The target is the bacterial Bkd operon transcriptional regulator.

Target sequence: MPISVFASIKLERQREEELERFNAAISRWPEVVDCYLMTGQRDYLLRIVVRDLHAYDRFLNEKLTRLDGVASIESSFALSQIKRSNQLPI

Starting minibinder: GPPLTVGSPTYRFGPGTDPDAPSNAIEDTAAEIADDDTRIFVHIRHERNPDSPDPDGWDAEVTITYVRR

This is the structural model for those sequences.
């Protein structure tokens, strides 16, 4: 059973060039199934799907931490999916 | 009533650490404390370390929180 990891990303700088570089890299990585540019103290929220914990470590070590301009990554593992909806709220 | 047992060990890894070390720590800790009444929560933080001898070095911190009923 694959696992979902929600990663909160902080960039060193939030200029348009850094955002575009991050967006381009994320687009190449099939492990990243959702990516949101966030307001507040984080810059991005990612949903990353991998087969197990070691695959997540490999994704981090080989891809995400090697991307220039990333200052911090906070990863939380989804315990369960309580609700899922395919419709927008009214 | 009897108190709930809550633990939240934190494991820290510096630059040059085995890339599998965070997952190994999670798996080893889960195996040591797992039983039917224990729930485990995992949080990992990676931060670029400006004081590292490696200018691109990363610190990793794994927090495993558990509650036993």
């Amino acid at each position: 059973m694959p696992i979902s990891v929600f990663a909160s990303i902080k960039l060193e700088r939030q200029r348009e060039e850094e955002l575009e570089r991050f967006n381009a890299a994320i687009s190449r990585w099939p492990e990243v199934v959702d990516c949101y540019l966030m307001t507040g103290q984080r810059d991005y929220l990612l949903r990353i799907v991998v087969r197990d914990l070691h695959a997540y470590d490999r994704f981090l070590n080989e891809k995400l931490t090697r991307l220039d301009g990333v200052a911090s990554i906070e990863s939380s593992f989804a315990l369960s999916q309580i609700k899922r909806s395919n419709q927008l709220p009214i | 009533g009897p108190p709930l047992t809550v633990g939240s060990p934190t494991y820290r890894f510096g630059p040059g650490t085995d890339p599998d070390a965070p997952s190994n720590a999670i798996e080893d800790t889960a195996a040591e404390i797992a039983d039917d009444d224990t729930r485990i929560f995992v949080h990992i933080r990676h931060e670029r370390n400006p004081d590292s001898p490696d200018p691109d070095g990363w610190d990793a911190e794994v927090t495993i929180t558990y509650v036993r009923r």

All structures and effects on binding described here were computed by a prediction model, not measured in a laboratory.

## S23F

Binder S23, in helix 1, lay against target L53 and hydrogen-bonded to D57. For this binder, S23F was predicted to help binding, and it was carried forward. The ring gave up the hydrogen bond but spread across target L53, Y56, D57 and L60, probably burying more of this largely hydrophobic helix face.

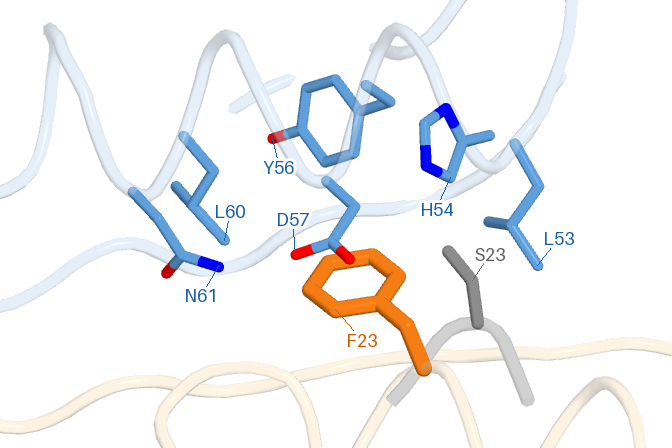
S23F, with the old side chain gray, the new one orange and target residues, including L53, Y56, D57 and L60, blue. Throughout, dashed lines are the polar contacts of just the one model drawn; some don't hold up in repeat predictions, and the text doesn't count them.

## F23A

F23A removed the ring that covered target L53, Y56, D57 and L60. Introducing it decreased the predicted affinity, so F23 stayed. Alanine reached only target L53 and H54, and was presumably too small to cover the patch.

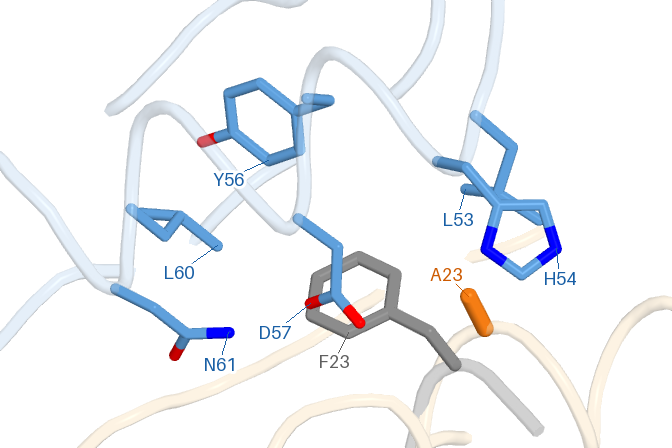
F23A beside target L53, H54, Y56, D57 and L60.

## H43R

Binder H43, in strand 3, rested on target E74. The variant bearing H43R was modelled to engage the target about as tightly as the best design so far, and was not kept. Arginine formed a salt bridge with E74, but binder R45 lost its contact with that glutamate, so the changes may have cancelled.

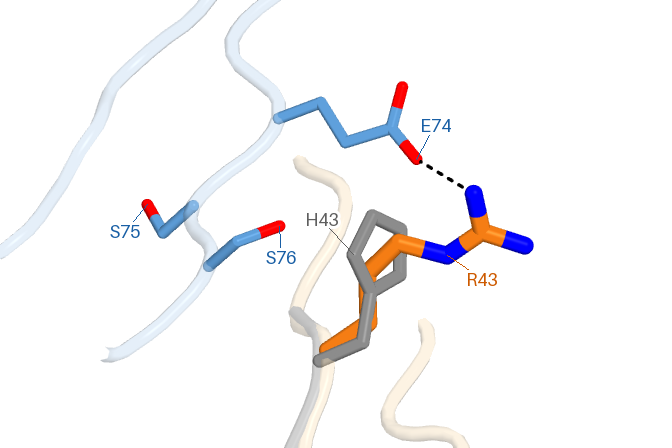
H43R beside target E74, S75 and S76.

## I44H and R45L

In strand 3, binder I44 paired its backbone with target S75 and leaned on F77, while binder R45 lay against target E74. The variant with I44H and R45L was predicted to be strongly affinity-lowering and was dropped. It could not be placed on the target with confidence, so there were no new contacts to interpret, and neither mutation could be singled out.

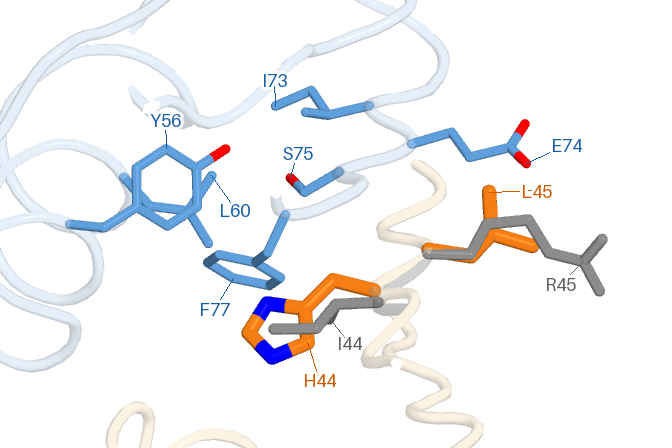
I44H and R45L, with target E74, S75 and F77 among the residues drawn.

## R39D

Binder R39, also in strand 3, had no lasting contact with the target. The computed effect of R39D on binding was about neutral, and R39 was retained. Aspartate found no partner either, which probably explains why reversing the charge mattered so little.

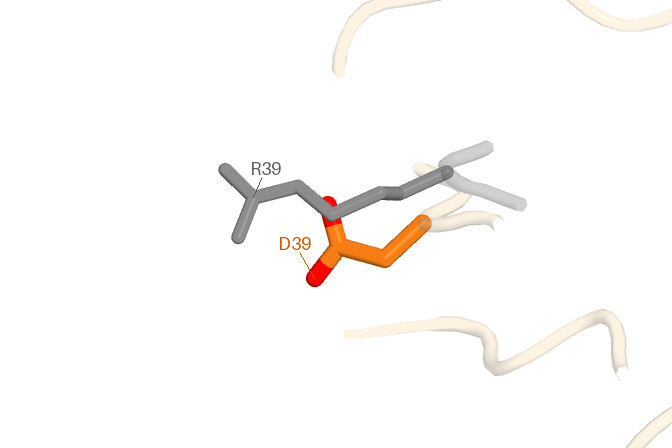
R39D, with no target residue near enough to be drawn.

## E27G

Binder E27, in helix 1, only grazed target L53. E27G was predicted to hinder binding and was set aside. Glycine made no persistent contact, but with so little contact to lose, the likelier cause was its flexibility, which could destabilize the helix carrying binder F23.

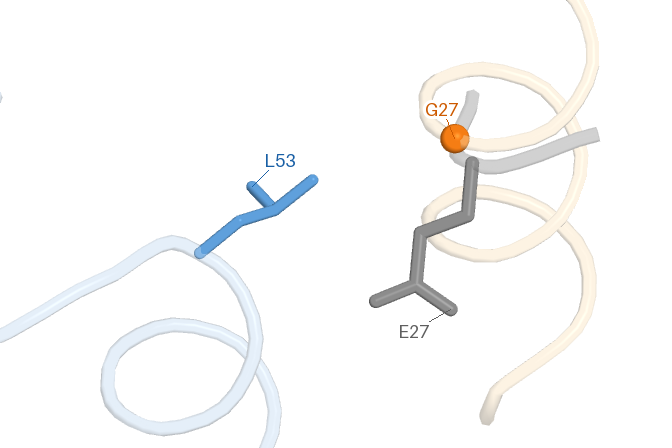
E27G beside target L53.

## I44Y

I44Y enlarged the binder residue that met target F77 and shared backbone hydrogen bonding with S75. Introducing it lowered the modelled affinity, and I44 stayed. Tyrosine preserved the backbone pairing and reached target Y56 and L60, but it no longer touched F77, and binder F23 lost its own hold on Y56 and L60. The two binder rings appeared to compete for the same surface.

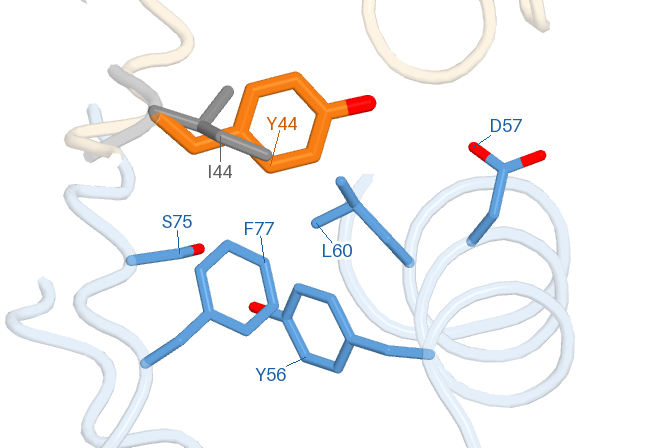
I44Y among target Y56, L60, S75 and F77.

## F23L

F23L put an aliphatic side chain in place of the ring on target L53, Y56, D57 and L60. This variant was expected to bind about as tightly as the best design so far, which kept F23. Leucine touched target L53, H54 and D57. Since it managed without Y56 and L60, hydrophobic bulk seemed to matter more than aromaticity or the exact set of neighbours.

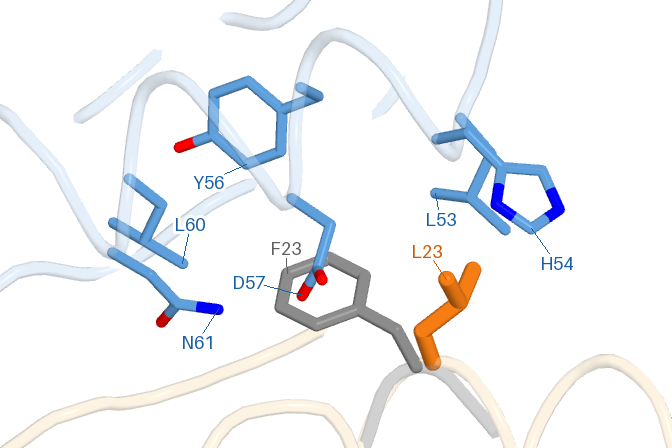
F23L beside target L53, H54, Y56, D57 and L60.

## R45P

Binder R45 lay against target E74, between strand residues that hydrogen-bonded to the target's backbone. Variant R45P was computed to be strongly affinity-lowering and was discarded. Proline only brushed target I73 and E74, and new polar contacts from binder V42, H43 and R48 did not compensate. With no amide hydrogen and a constrained backbone, proline probably strained the strand.

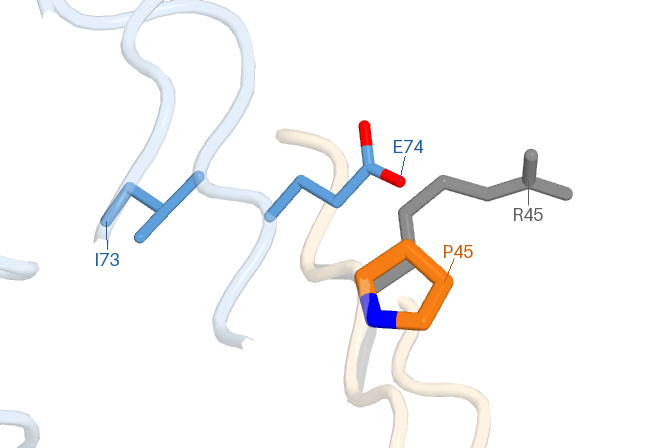
R45P beside target I73 and E74.

## D20H

Binder D20, in helix 1, held its negative charge close to that of target D57. The predicted effect of D20H on binding was favorable, and it joined S23F in the best design so far. Histidine settled against D57 and hydrogen-bonded to it. Relief of repulsion may have contributed, as may the particular fit of the imidazole ring.

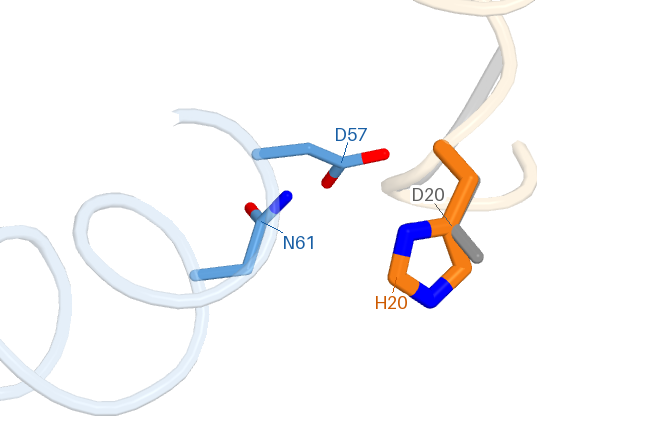
D20H beside target D57 and N61.

## F23S

With H20 in place, F23S restored the original serine where the ring had covered target L53, Y56, D57 and L60. The reversion was predicted to hinder binding and was not kept. Serine touched only L53 and D57, again suggesting that a small side chain left too much of the patch uncovered.

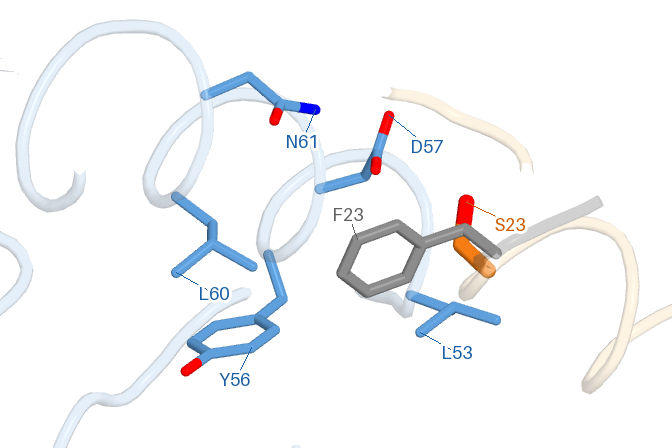
F23S beside target L53, Y56, D57 and L60.

## D36P and P50R

Binder D36 and P50 both sat in loops, neither in regular contact with the target. Introducing D36P and P50R together increased the predicted affinity, and both were carried forward. P36 stayed out of the interface, whereas R50 formed salt bridges with E12 and D68 in the target's loops. That charge pairing is a plausible explanation, but neither mutation was tried alone, and proline may have helped by stiffening its loop.

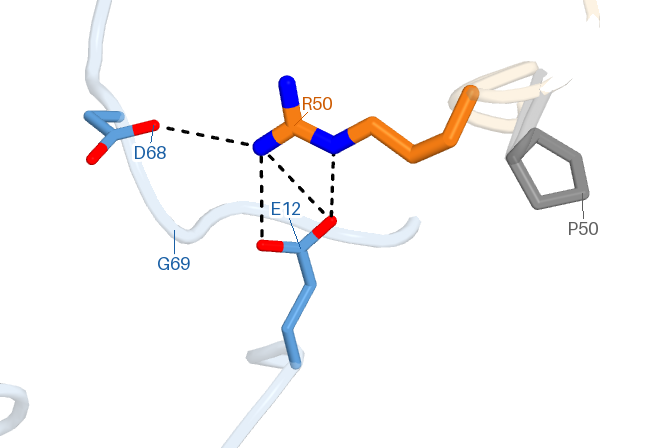
P50R beside target E12, D68 and G69.

## P9V

Binder P9 was another loop residue without a stable partner on the target. The variant bearing P9V was modelled to bind about as tightly as the best design so far, and P9 remained. Valine likewise made no lasting contact, consistent with a position that contributed little to the interface.

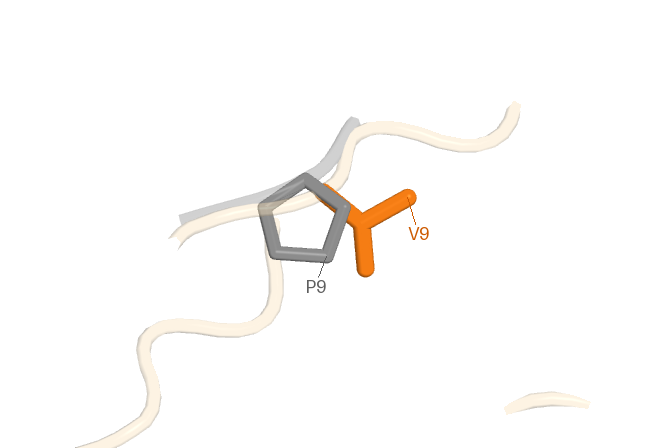
P9V, with no target residue close enough to appear.

## H46L

Binder H46, in strand 3, touched target L60 and paired its backbone with I73. Variant H46L was predicted to be affinity-lowering and was dropped. Leucine kept these interactions and added packing against I73, so the contacts did not explain the loss.

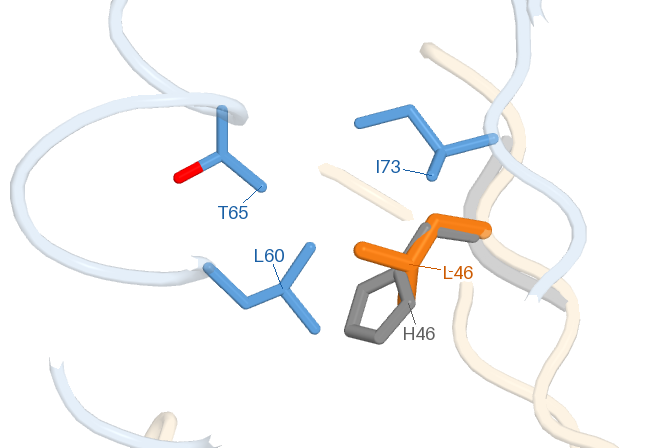
H46L among target L60, T65 and I73.

## H46D

H46D replaced the same histidine, next to target L60 and I73, with a short acidic residue. Its computed effect on binding was detrimental, so H46 stayed. The backbone pairing with I73 survived, but the contact with L60 did not, and a charge probably sat poorly among these hydrophobic neighbours. Together with H46L, this suggested a preference for histidine's particular shape or polarity.

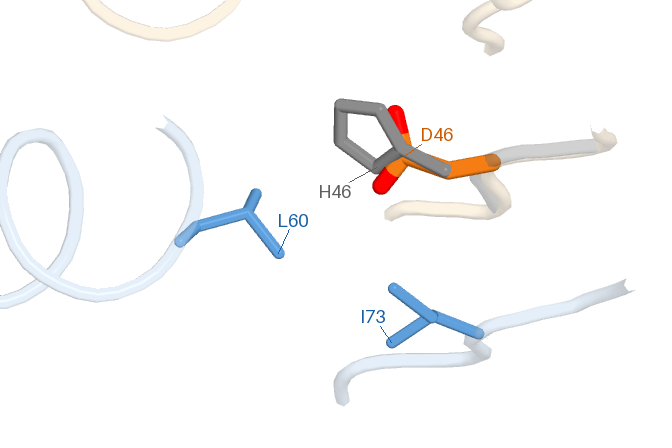
H46D beside target L60 and I73.

## I44S and R45A

I44S and R45A shortened the binder side chains resting on target F77 and E74, respectively. The pair was predicted to hinder binding severely and was rejected. Serine still paired with the backbone of target S75 but lost F77, which binder F23 now touched, and alanine scarcely reached target I73 and E74. Backbone pairing apparently needed side-chain support, although the loss could not be apportioned between the mutations.

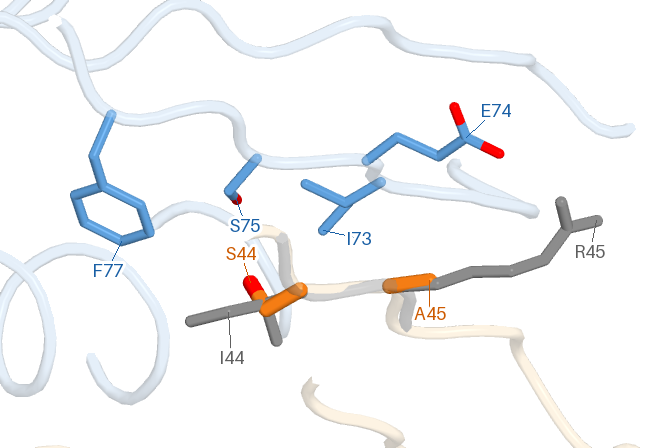
I44S and R45A beside target I73, E74, S75 and F77.

## H20T

Binder H20 lay against target D57 and hydrogen-bonded to it. Introducing H20T sharply decreased the predicted affinity, and histidine was retained. Threonine made the same kinds of contact with D57, leaving the drop unexplained. Because threonine also lacks a negative charge, the benefit of D20H probably went beyond removing repulsion.

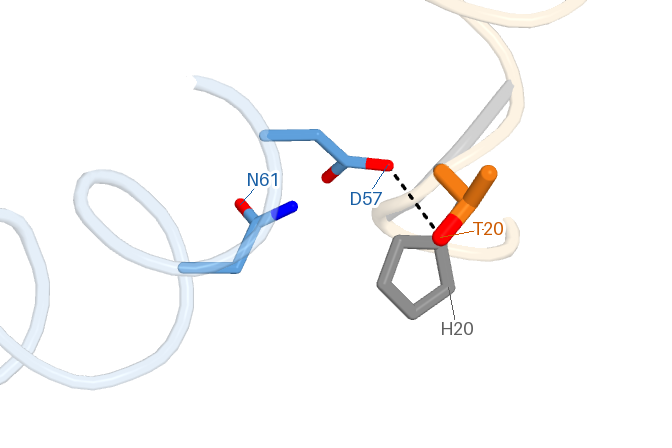
H20T beside target D57 and N61.

## F23D and I26V

In helix 1, binder F23 covered target L53, Y56, D57 and L60, and binder I26 also touched L53. The variant bearing F23D and I26V was expected to engage the target far less tightly than the best design so far, and was not kept. Valine still reached L53. Aspartate gained a hydrogen bond to target H54, but lost Y56 and L60 and brought a like charge close to D57. Lost burial and repulsion would fit the other results at position 23, though I26V may have contributed.

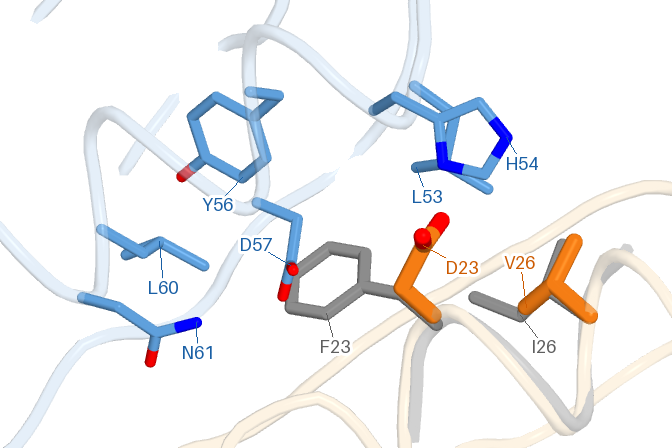
F23D and I26V beside target L53, H54, Y56, D57 and L60.

## The final design

The best design overall carried D20H, S23F, D36P and P50R. It was predicted to bind far better than the starting design, with a confidently modelled interface.

Final sequence: GPPLTVGSPTYRFGPGTDPHAPFNAIEDTAAEIADPDTRIFVHIRHERNRDSPDPDGWDAEVTITYVRR

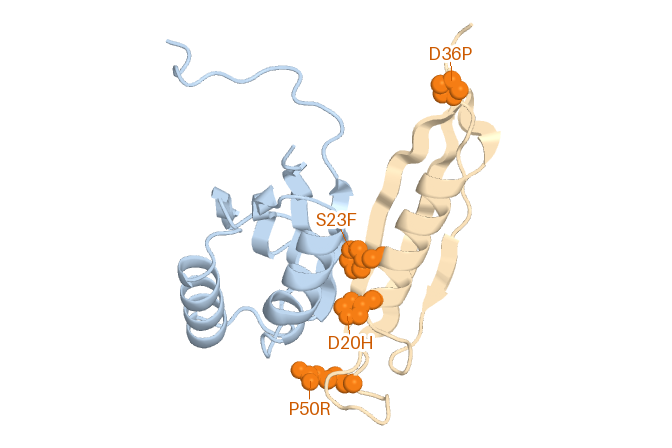
The final complex, with the target pale blue, the binder pale orange and side chains that differ from the start as orange spheres.

## What this target wants from a binder

The predictions favor a binder strand that pairs with the target's own, joining the backbones of binder I44, H46 and R48 to target S75, I73 and A71. Isoleucine is preferred at 44, against target F77, and histidine at 46, against target L60, with R45 between them resting on target E74. Binder F41, V42 and W58 extend the packing, though they, like R48, were never mutated.

Against the target's helix, the predictions favor a bulky hydrophobic residue at binder position 23, either phenylalanine or leucine, and histidine at 20 beside target D57. Arginine at 50 complements acidic target E12 and D68, although its predicted benefit was seen only together with D36P.

They argue against small side chains at 23, acidic residues near target D57, threonine at 20, and a tyrosine at 44 that competes with binder F23. Shortening 44 and 45 together is also disfavored, as are proline within the pairing strand and glycine at 27 in the binder's helix.